Designing a nanobody against a Tetrasphaera VapC toxin

The target, a type II toxin-antitoxin system VapC family toxin: MIIETSALVSILLDEPESVRLTRAVSTANRRWLSVANYVEASVVLQRRFGTARLADVDRLCTALQISIRSVTPRMGDLAVQAHVRYGQGSGHPAGLNFGDCFAYALAMDSGQPLLFVGRDFARTDVPAAAW

The starting nanobody: QVQLVESGGGLVQAGDSLRLSCAASGRTDDNHRMGWFRQAPGKERERVASILVIIGRLDYADSVKGRFTISRDNAKRTLYLQMNTLKPEDTAVYYCAAKYESRWAYWGQGTQVTVSS

Structure prediction before any mutation:
């Protein structure tokens, strides 16, 4: 299971779906987060709360046994292809942003389903994790 | 349904310590935010302390920082509030609460804390 920024932030901010998302992560065999999305989630917290909440990302990854994964050159190629096909400005309704493309790349490279909130990834060929 | 039951309130003197307990029963979500609120006579209910259970994030009202400590025993599903260096201004009914979705949806009946000078 690939966790990405929308799911991670929903849990960190105690959004309505946080309990269901946490249960889905807790029952998965593998729990991976791209380092690109680790940075993105940390920036989301930094922008809203300053530095006071930055450690919360690390605490959540530890609590849910989430492994932070490097971006390889192959994943970079997959992220570029994702942006060409589904990215903002491509004409495709998915409208993936920069961070979304790395989540897509990790899911496709690993063959694992992606855990996300919202509709953007649902409009791509990425396998979706149930939650 | 989550049911919350507070205990440990009472009459104490200024400078004393007191520990409140909140037992949770029924359907539980271990990833809740839980907290303690208080309401003094003639005042609005205010947040005293809260915990985001999944990561142990603690938040306190400025008026109790350094004096009060919130904690949770996950195995017993019990929330605690350790209240040290109590002041007459801490006199209130104390409520345990649990967050569901975006709201403080579950509340206990309250326990009275009275601090005499």
């Amino acid at each position: 299971m690939i966790i990405e920024t929308s799911a991670l932030v929903s849990i960190l901010l105690d959004e309505p779906e946080s309990v269901r998302l946490t249960r889905a992560v807790s029952t998965a065999n593998r729990r991976w987060l791209s380092v690109a999305n680790y940075v993105e989630a940390s920036v989301v917290l930094q922008r809203r709360f300053g530095t006071a909440r930055l450690a919360d990302v690390d605490r959540l990854c530890t609590a849910l046994q989430i492994s932070i994964r490097s971006v390889t050159p192959r994943m970079g190629d997959l992220a570029v292809q994702a942006h060409v096909r589904y990215g903002q400005g491509s004409g495709h309704p998915a409208g993936l942003n920069f961070g979304d493309c790395f989540a897509y790349a990790l899911a496709m490279d690993s063959g694992q389903p992606l855990l996300f909130v919202g509709r953007d990834f649902a409009r791509t060929d990425v396998p979706a994790a149930a939650w | 349904q989550v049911q919350l039951v507070e205990s440990g309130g009472g009459l104490v003197q200024a400078g004393d310590s007191l520990r409140l307990s909140c037992a949770a029963s029924g359907r539980t979500d271990d990833n809740h935010r839980m907290g303690w609120f208080r309401q003094a006579p003639g005042k609005e209910r205010e947040r005293v302390a809260s915990i985001l259970v999944i990561i142990g994030r603690l938040d306190y009202a400025d008026s109790v920082k350094g004096r009060f400590t919130i904690s949770r025993d996950n195995a017993k599903r019990t929330l605690y509030l350790q209240m040290n260096t109590l002041k007459p201004e801490d006199t209130a009914v104390y409520y345990c609460a649990a967050k569901y979705e975006s709201r403080w949806a579950y509340w206990g009946q309250g326990t009275q804390v009275t601090v005499s000078s």

The target site comprises helical residues Ile11, Leu12, Leu13, Val19, Thr22, Arg23, Asp56, Arg59, Leu60, Ala63 and Leu64, plus loop residues Asp14, Glu15, Pro16 and Arg53. Initially, the binder's CDR1 loop lies by Val19 and Arg23, while CDR2 meets Asp14 and the stretch from Arg53 to Leu64.

All structures and outcomes here come from computation, not from measured affinities. Numbering is sequential along each chain, without an antibody scheme. Each step alters the parent, the best design so far; substitutions always refer to the binder.

1. What do D29G in CDR1 and E101P in CDR3 do? Prediction: binding is about unchanged, and the parent stays. Gly29 gives up Asp29's salt bridge to target Arg23, while Pro101, like the glutamate, only grazes target Pro16. Binder His32 gains contacts with target Ile11 and Asp14, perhaps offsetting the loss.

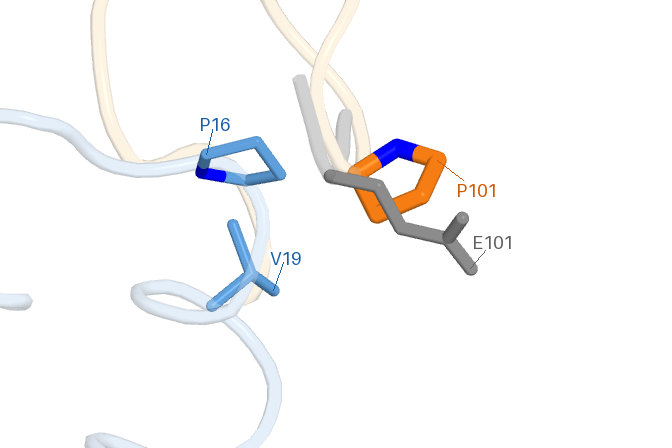
E101P near target Pro16 and Val19, with the old binder laid onto the new pose, the old side chain gray, the new orange and target residues blue. These views use one predicted model apiece and draw its polar contacts as dashes; the text goes by what most predictions agree on, which may be fewer bonds.

2. What follows from R33S in CDR1? Prediction: binding is stronger, and this becomes the parent. Arg33 hardly reached target Asp14, whereas serine hydrogen-bonds to it. The small hydroxyl side chain may allow closer seating: binder Leu52 and Ile55 now pack against target Leu12, and binder Asp59 forms a salt bridge with target Arg53.

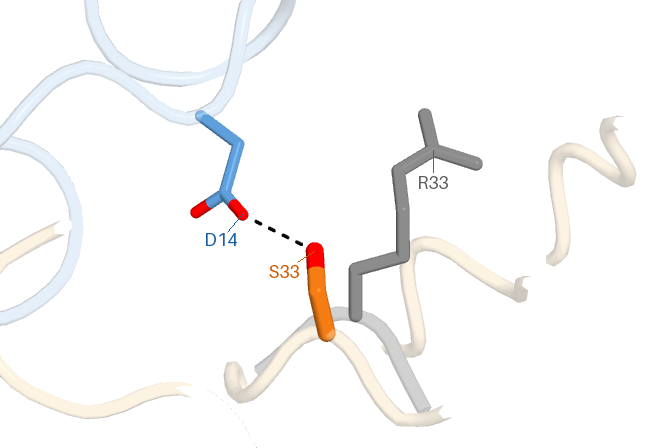
R33S beside target Asp14.

3. How does V53F in CDR2 fare with E101L? Prediction: binding is much weaker, so neither is kept. Binder Val53 had no lasting target contact, and Glu101 only brushed target Pro16. The variant cannot be placed reliably, and those sparse contacts do not explain why.

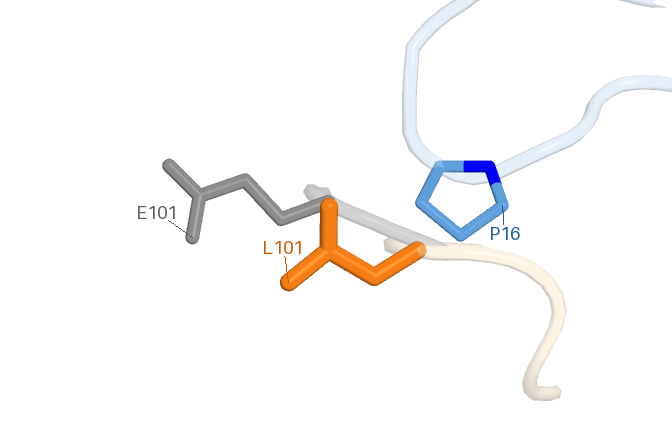
E101L near target Pro16.

4. And E101L alone? Prediction: binding is weaker, and the parent stands. Leucine packs against target Pro16, but binder Ile55 and Arg57 lose target Leu12, and Asp59 loses target Arg53. A local gain may be shifting CDR2 out of place. The larger drop in step 3 suggests that bulky Phe53 adds harm of its own.

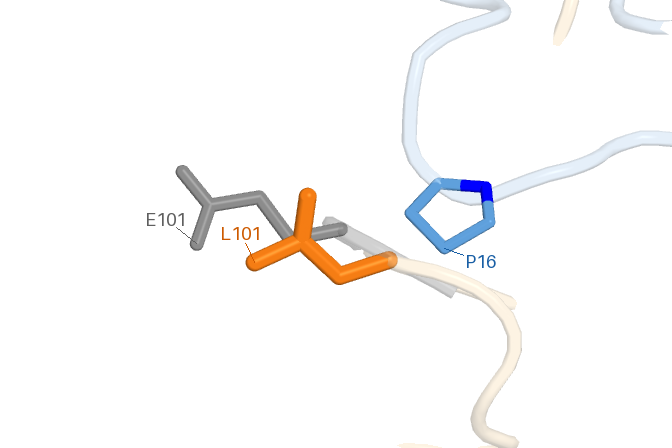
E101L with target Pro16.

5. What about S33P with R57D in CDR2? Prediction: far weaker binding rules out the pair, and no dependable pose emerges. Proline lacks the hydroxyl that bonded to target Asp14. Binder Arg57 bonded to the target's Leu12 backbone, lay against Arg53 and paired with Asp56, which aspartate could repel. Either substitution might be responsible.

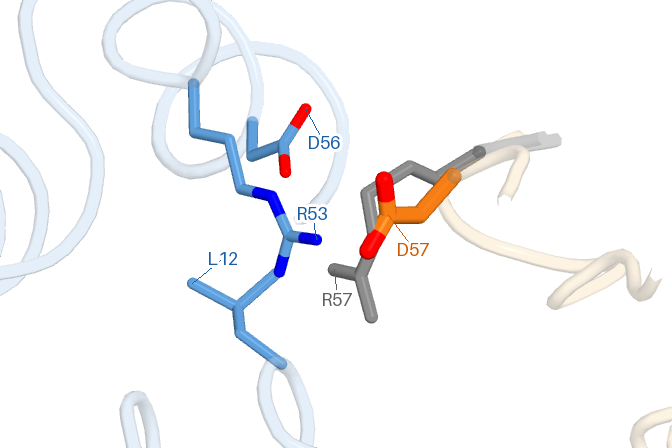
R57D near target Leu12, Arg53 and Asp56, with the variant laid onto the parent's pose.

6. What comes of S33D, I55V and S102R, one in each CDR? Prediction: binding weakens sharply, and all are dropped. The pose is uncertain, but Asp33 would put like charge beside target Asp14. Valine shortens a side chain that packed against target Leu12, Asp56, Arg59 and Leu60, and arginine adds bulk where Ser102 met target Pro16.

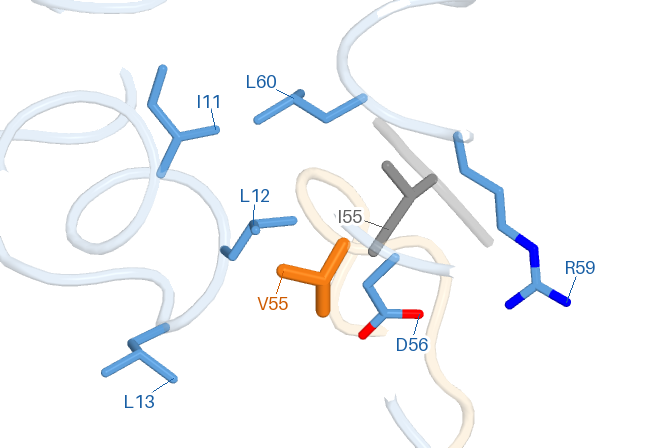
I55V near target Leu12, Asp56, Arg59 and Leu60, with the variant laid onto the parent's pose.

7. How do D29R, S33L and S102P compare with the parent? Prediction: they bind much more weakly and are discarded. With no trustworthy pose, causes are conjectural. Arg29 replaces a salt-bridge partner of target Arg23 with like charge, Leu33 cannot offer serine's hydroxyl to target Asp14, and Pro102 constrains the backbone near target Pro16.

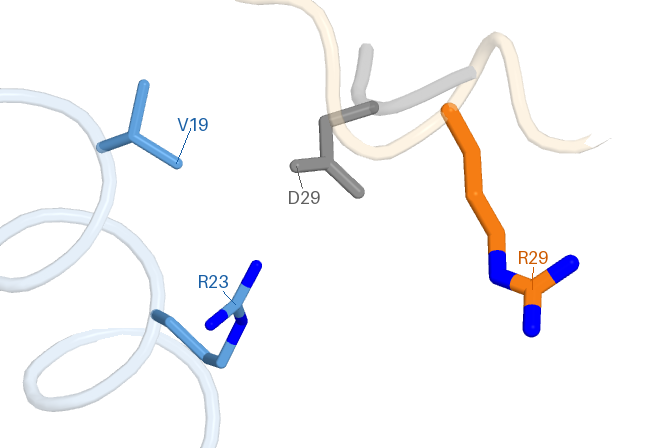
D29R near target Val19 and Arg23.

8. What happens with L52N and I55L in CDR2? Prediction: binding is far weaker, leaving the parent in place. Both original residues packed against target Leu12, with Leu52 also meeting Asp14. Asparagine makes that surface polar, and leucine moves Ile55's branch point. Either could spoil the fit, though the variant's placement is unresolved.

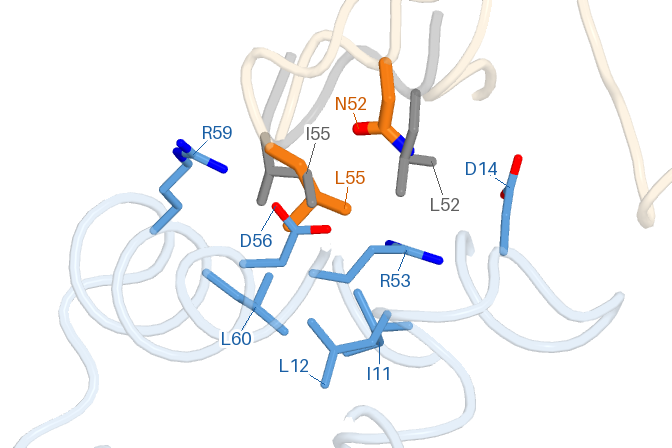
I55L and L52N near target Leu12, Asp14, Asp56 and Leu60.

9. What is the effect of L52Y, I55V and S102Q? Prediction: weaker binding, so none carries forward. Tyr52 hydrogen-bonds to the target's Ile11 backbone, and Gln102 to that of Asp14 and Glu15. However, binder positions 52 and 55 both leave target Leu12, Val55 misses target Arg59, and Ile54 leaves target Leu60. The added bonds apparently cannot repay the lost packing.

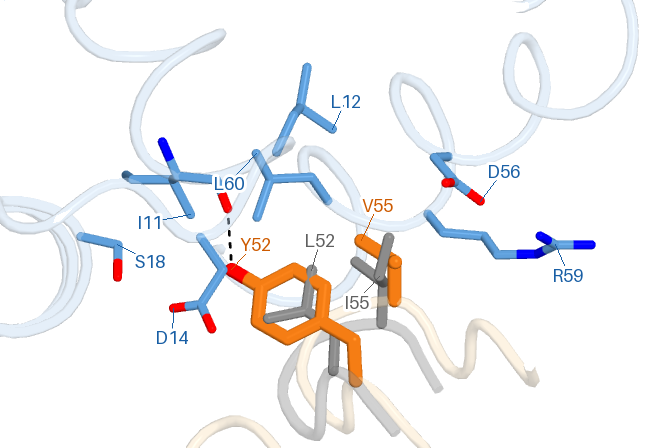
I55V and L52Y near target Ile11, Leu12, Asp14 and Leu60.

10. What does N31R do in CDR1? Prediction: binding becomes much weaker, and the parent is retained. Asn31 rested against target Thr22. A long, positive arginine might crowd this helix or repel target Arg23, but there is no reliable structure to confirm either.

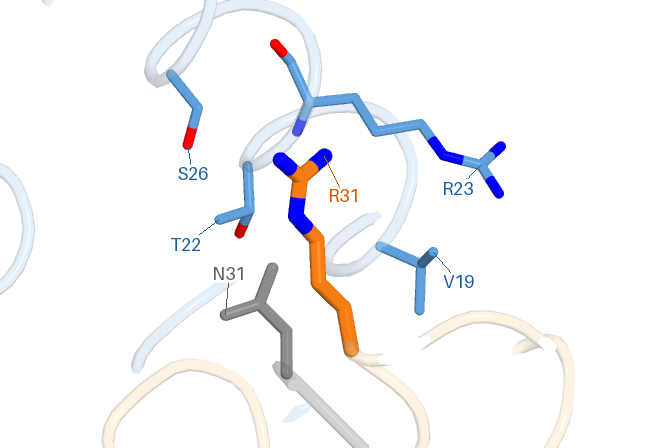
N31R near target Val19, Thr22 and Arg23.

11. How about I55M, E101K and S102I together? Prediction: the trio binds far more weakly and is set aside. Flexible methionine replaces branched Ile55 between target Leu12 and Leu60, while lysine reverses a charge and isoleucine adds bulk near target Pro16. No convincing pose results, and the three effects cannot be separated.

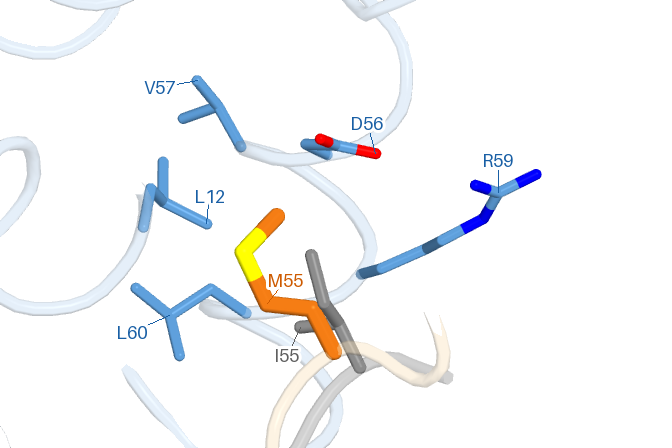
I55M near target Leu12, Asp56, Arg59 and Leu60, with the variant laid onto the parent's pose.

12. What results from I54M in CDR2? Prediction: binding is weaker, so isoleucine stays. Ile54 packed against target Leu60 and Ala63; methionine reaches Ala63 and Leu64 instead, and binder Leu52 and Ile55 lose target Leu12. Both side chains are hydrophobic, so shape probably matters here.

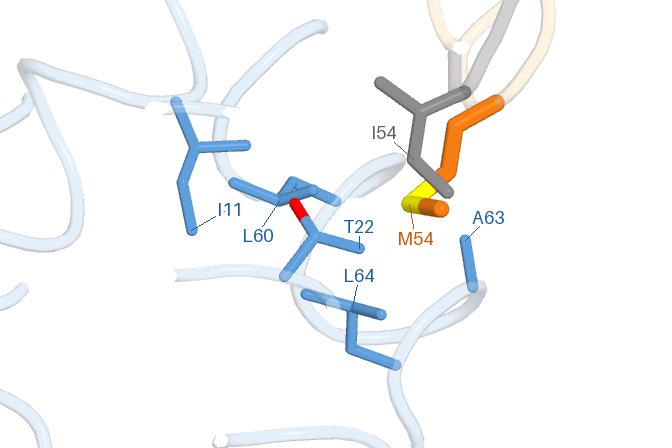
I54M beside target Leu60, Ala63 and Leu64.

13. What do N31I and H32M bring to CDR1? Prediction: stronger binding makes this the parent. Ile31 loses asparagine's contact with target Thr22, while Met32 packs against target Asp14, where histidine only skimmed Val19. Binder Asp30 takes over the target Arg23 salt bridge from Asp29. Ser102 bonds to the target's Asp14 backbone, though Lys99 loses its salt bridge to that residue. The loop may be resettling, but neither substitution can be credited alone.

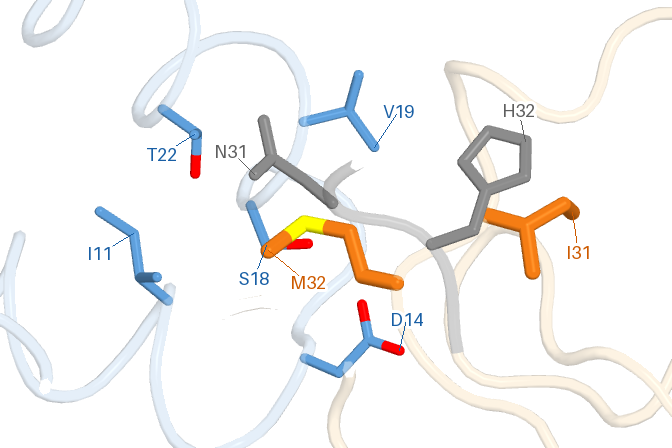
H32M and N31I near target Asp14, Val19 and Thr22.

14. How do I55V, D59E and S102T fare? Prediction: binding weakens, and the parent holds. Val55 keeps target Arg59 and Leu60 but loses Leu12 and Asp56. Glu59, despite keeping the charge, loses the salt bridge to target Arg53. Thr102 still meets target Pro16 but drops the Asp14 backbone bond. Even conservative substitutions seem to disturb this geometry.

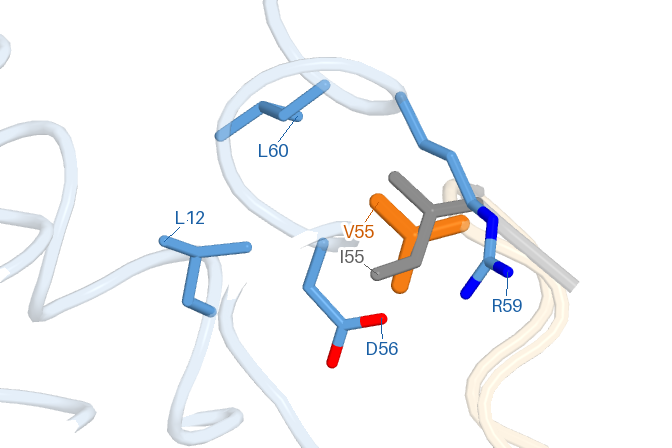
I55V near target Leu12, Asp56, Arg59 and Leu60.

15. What follows from M32G, L58T and S102G, across the three CDRs? Prediction: binding is much stronger, and all three enter the parent. Gly32 and Gly102 trade firm contacts for light touches around target Asp14, and CDR2 position 58 has no persistent contact either way. Ile55 loses target Leu12, but binder Ser33 adds a backbone hydrogen bond to target Asp14. The glycines may make room for this, though no substitution is tested separately.

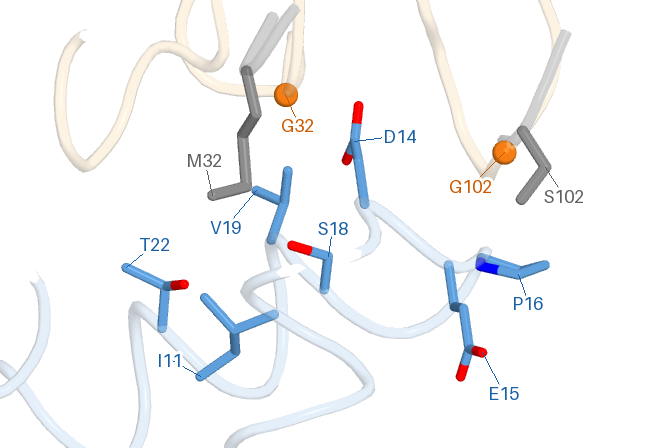
M32G and S102G near target Asp14, Glu15, Pro16 and Val19.

16. What about G32Q with S33V? Prediction: binding is far weaker, and the parent remains. Gln32 packs against target Val19 and hydrogen-bonds to Thr22. Val33 merely rests against target Asp14, losing both of serine's hydrogen bonds, and binder Leu52 leaves Asp14 too. Poorer pairing of that carboxylate is a plausible cause, although glutamine may contribute.

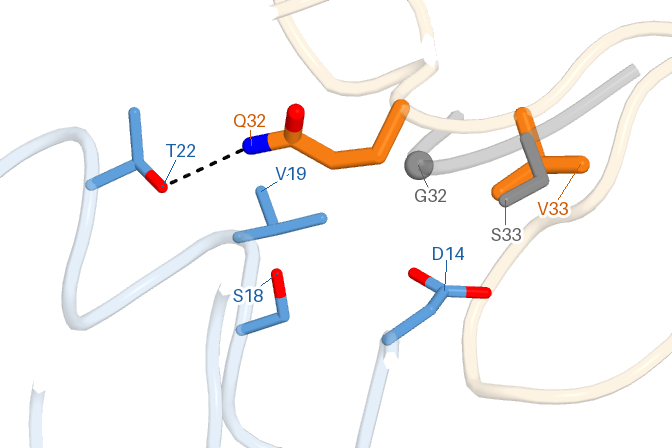
G32Q and S33V near target Asp14, Val19 and Thr22.

The best design comes from step 15 and carries N31I, H32G, R33S, L58T and S102G. Its interface is modelled with confidence, and its predicted binding is much stronger than at the start.

Final sequence: QVQLVESGGGLVQAGDSLRLSCAASGRTDDIGSMGWFRQAPGKERERVASILVIIGRTDYADSVKGRFTISRDNAKRTLYLQMNTLKPEDTAVYYCAAKYEGRWAYWGQGTQVTVSS

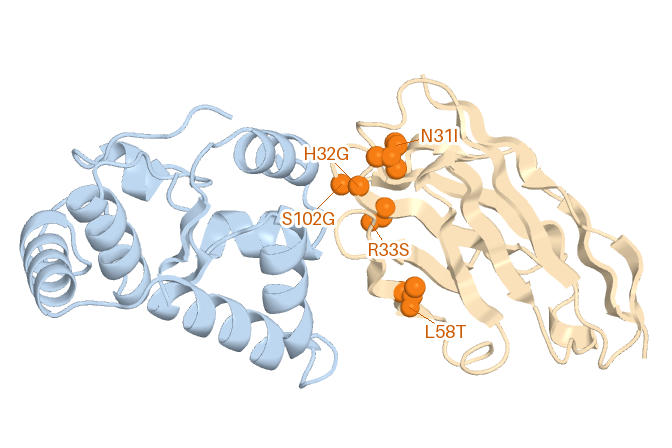
The final complex, with the target pale blue, the binder pale orange and side chains that differ from the start as orange spheres.

What does this target want from a binder? The predictions favor a small hydrogen-bond donor facing target Asp14, supplied by Ser33, with glycines at binder positions 32 and 102, though their individual value is untested. They favor branched hydrophobic residues in CDR2: Leu52 against target Leu12, and Ile54 and Ile55 against target Leu60. Around these, binder Asp30 pairs with target Arg23, Arg57 with target Asp56, and Asp59 with target Arg53.

The predictions disfavor Arg31, Met54 and Leu101 in the binder, and probably Phe53. Replacing Ser33 or Ile55 always accompanies weaker predicted binding, though only in combinations. Above all, they argue against gaining a peripheral contact at the cost of the Asp14 hydrogen bonds or the fit of CDR2.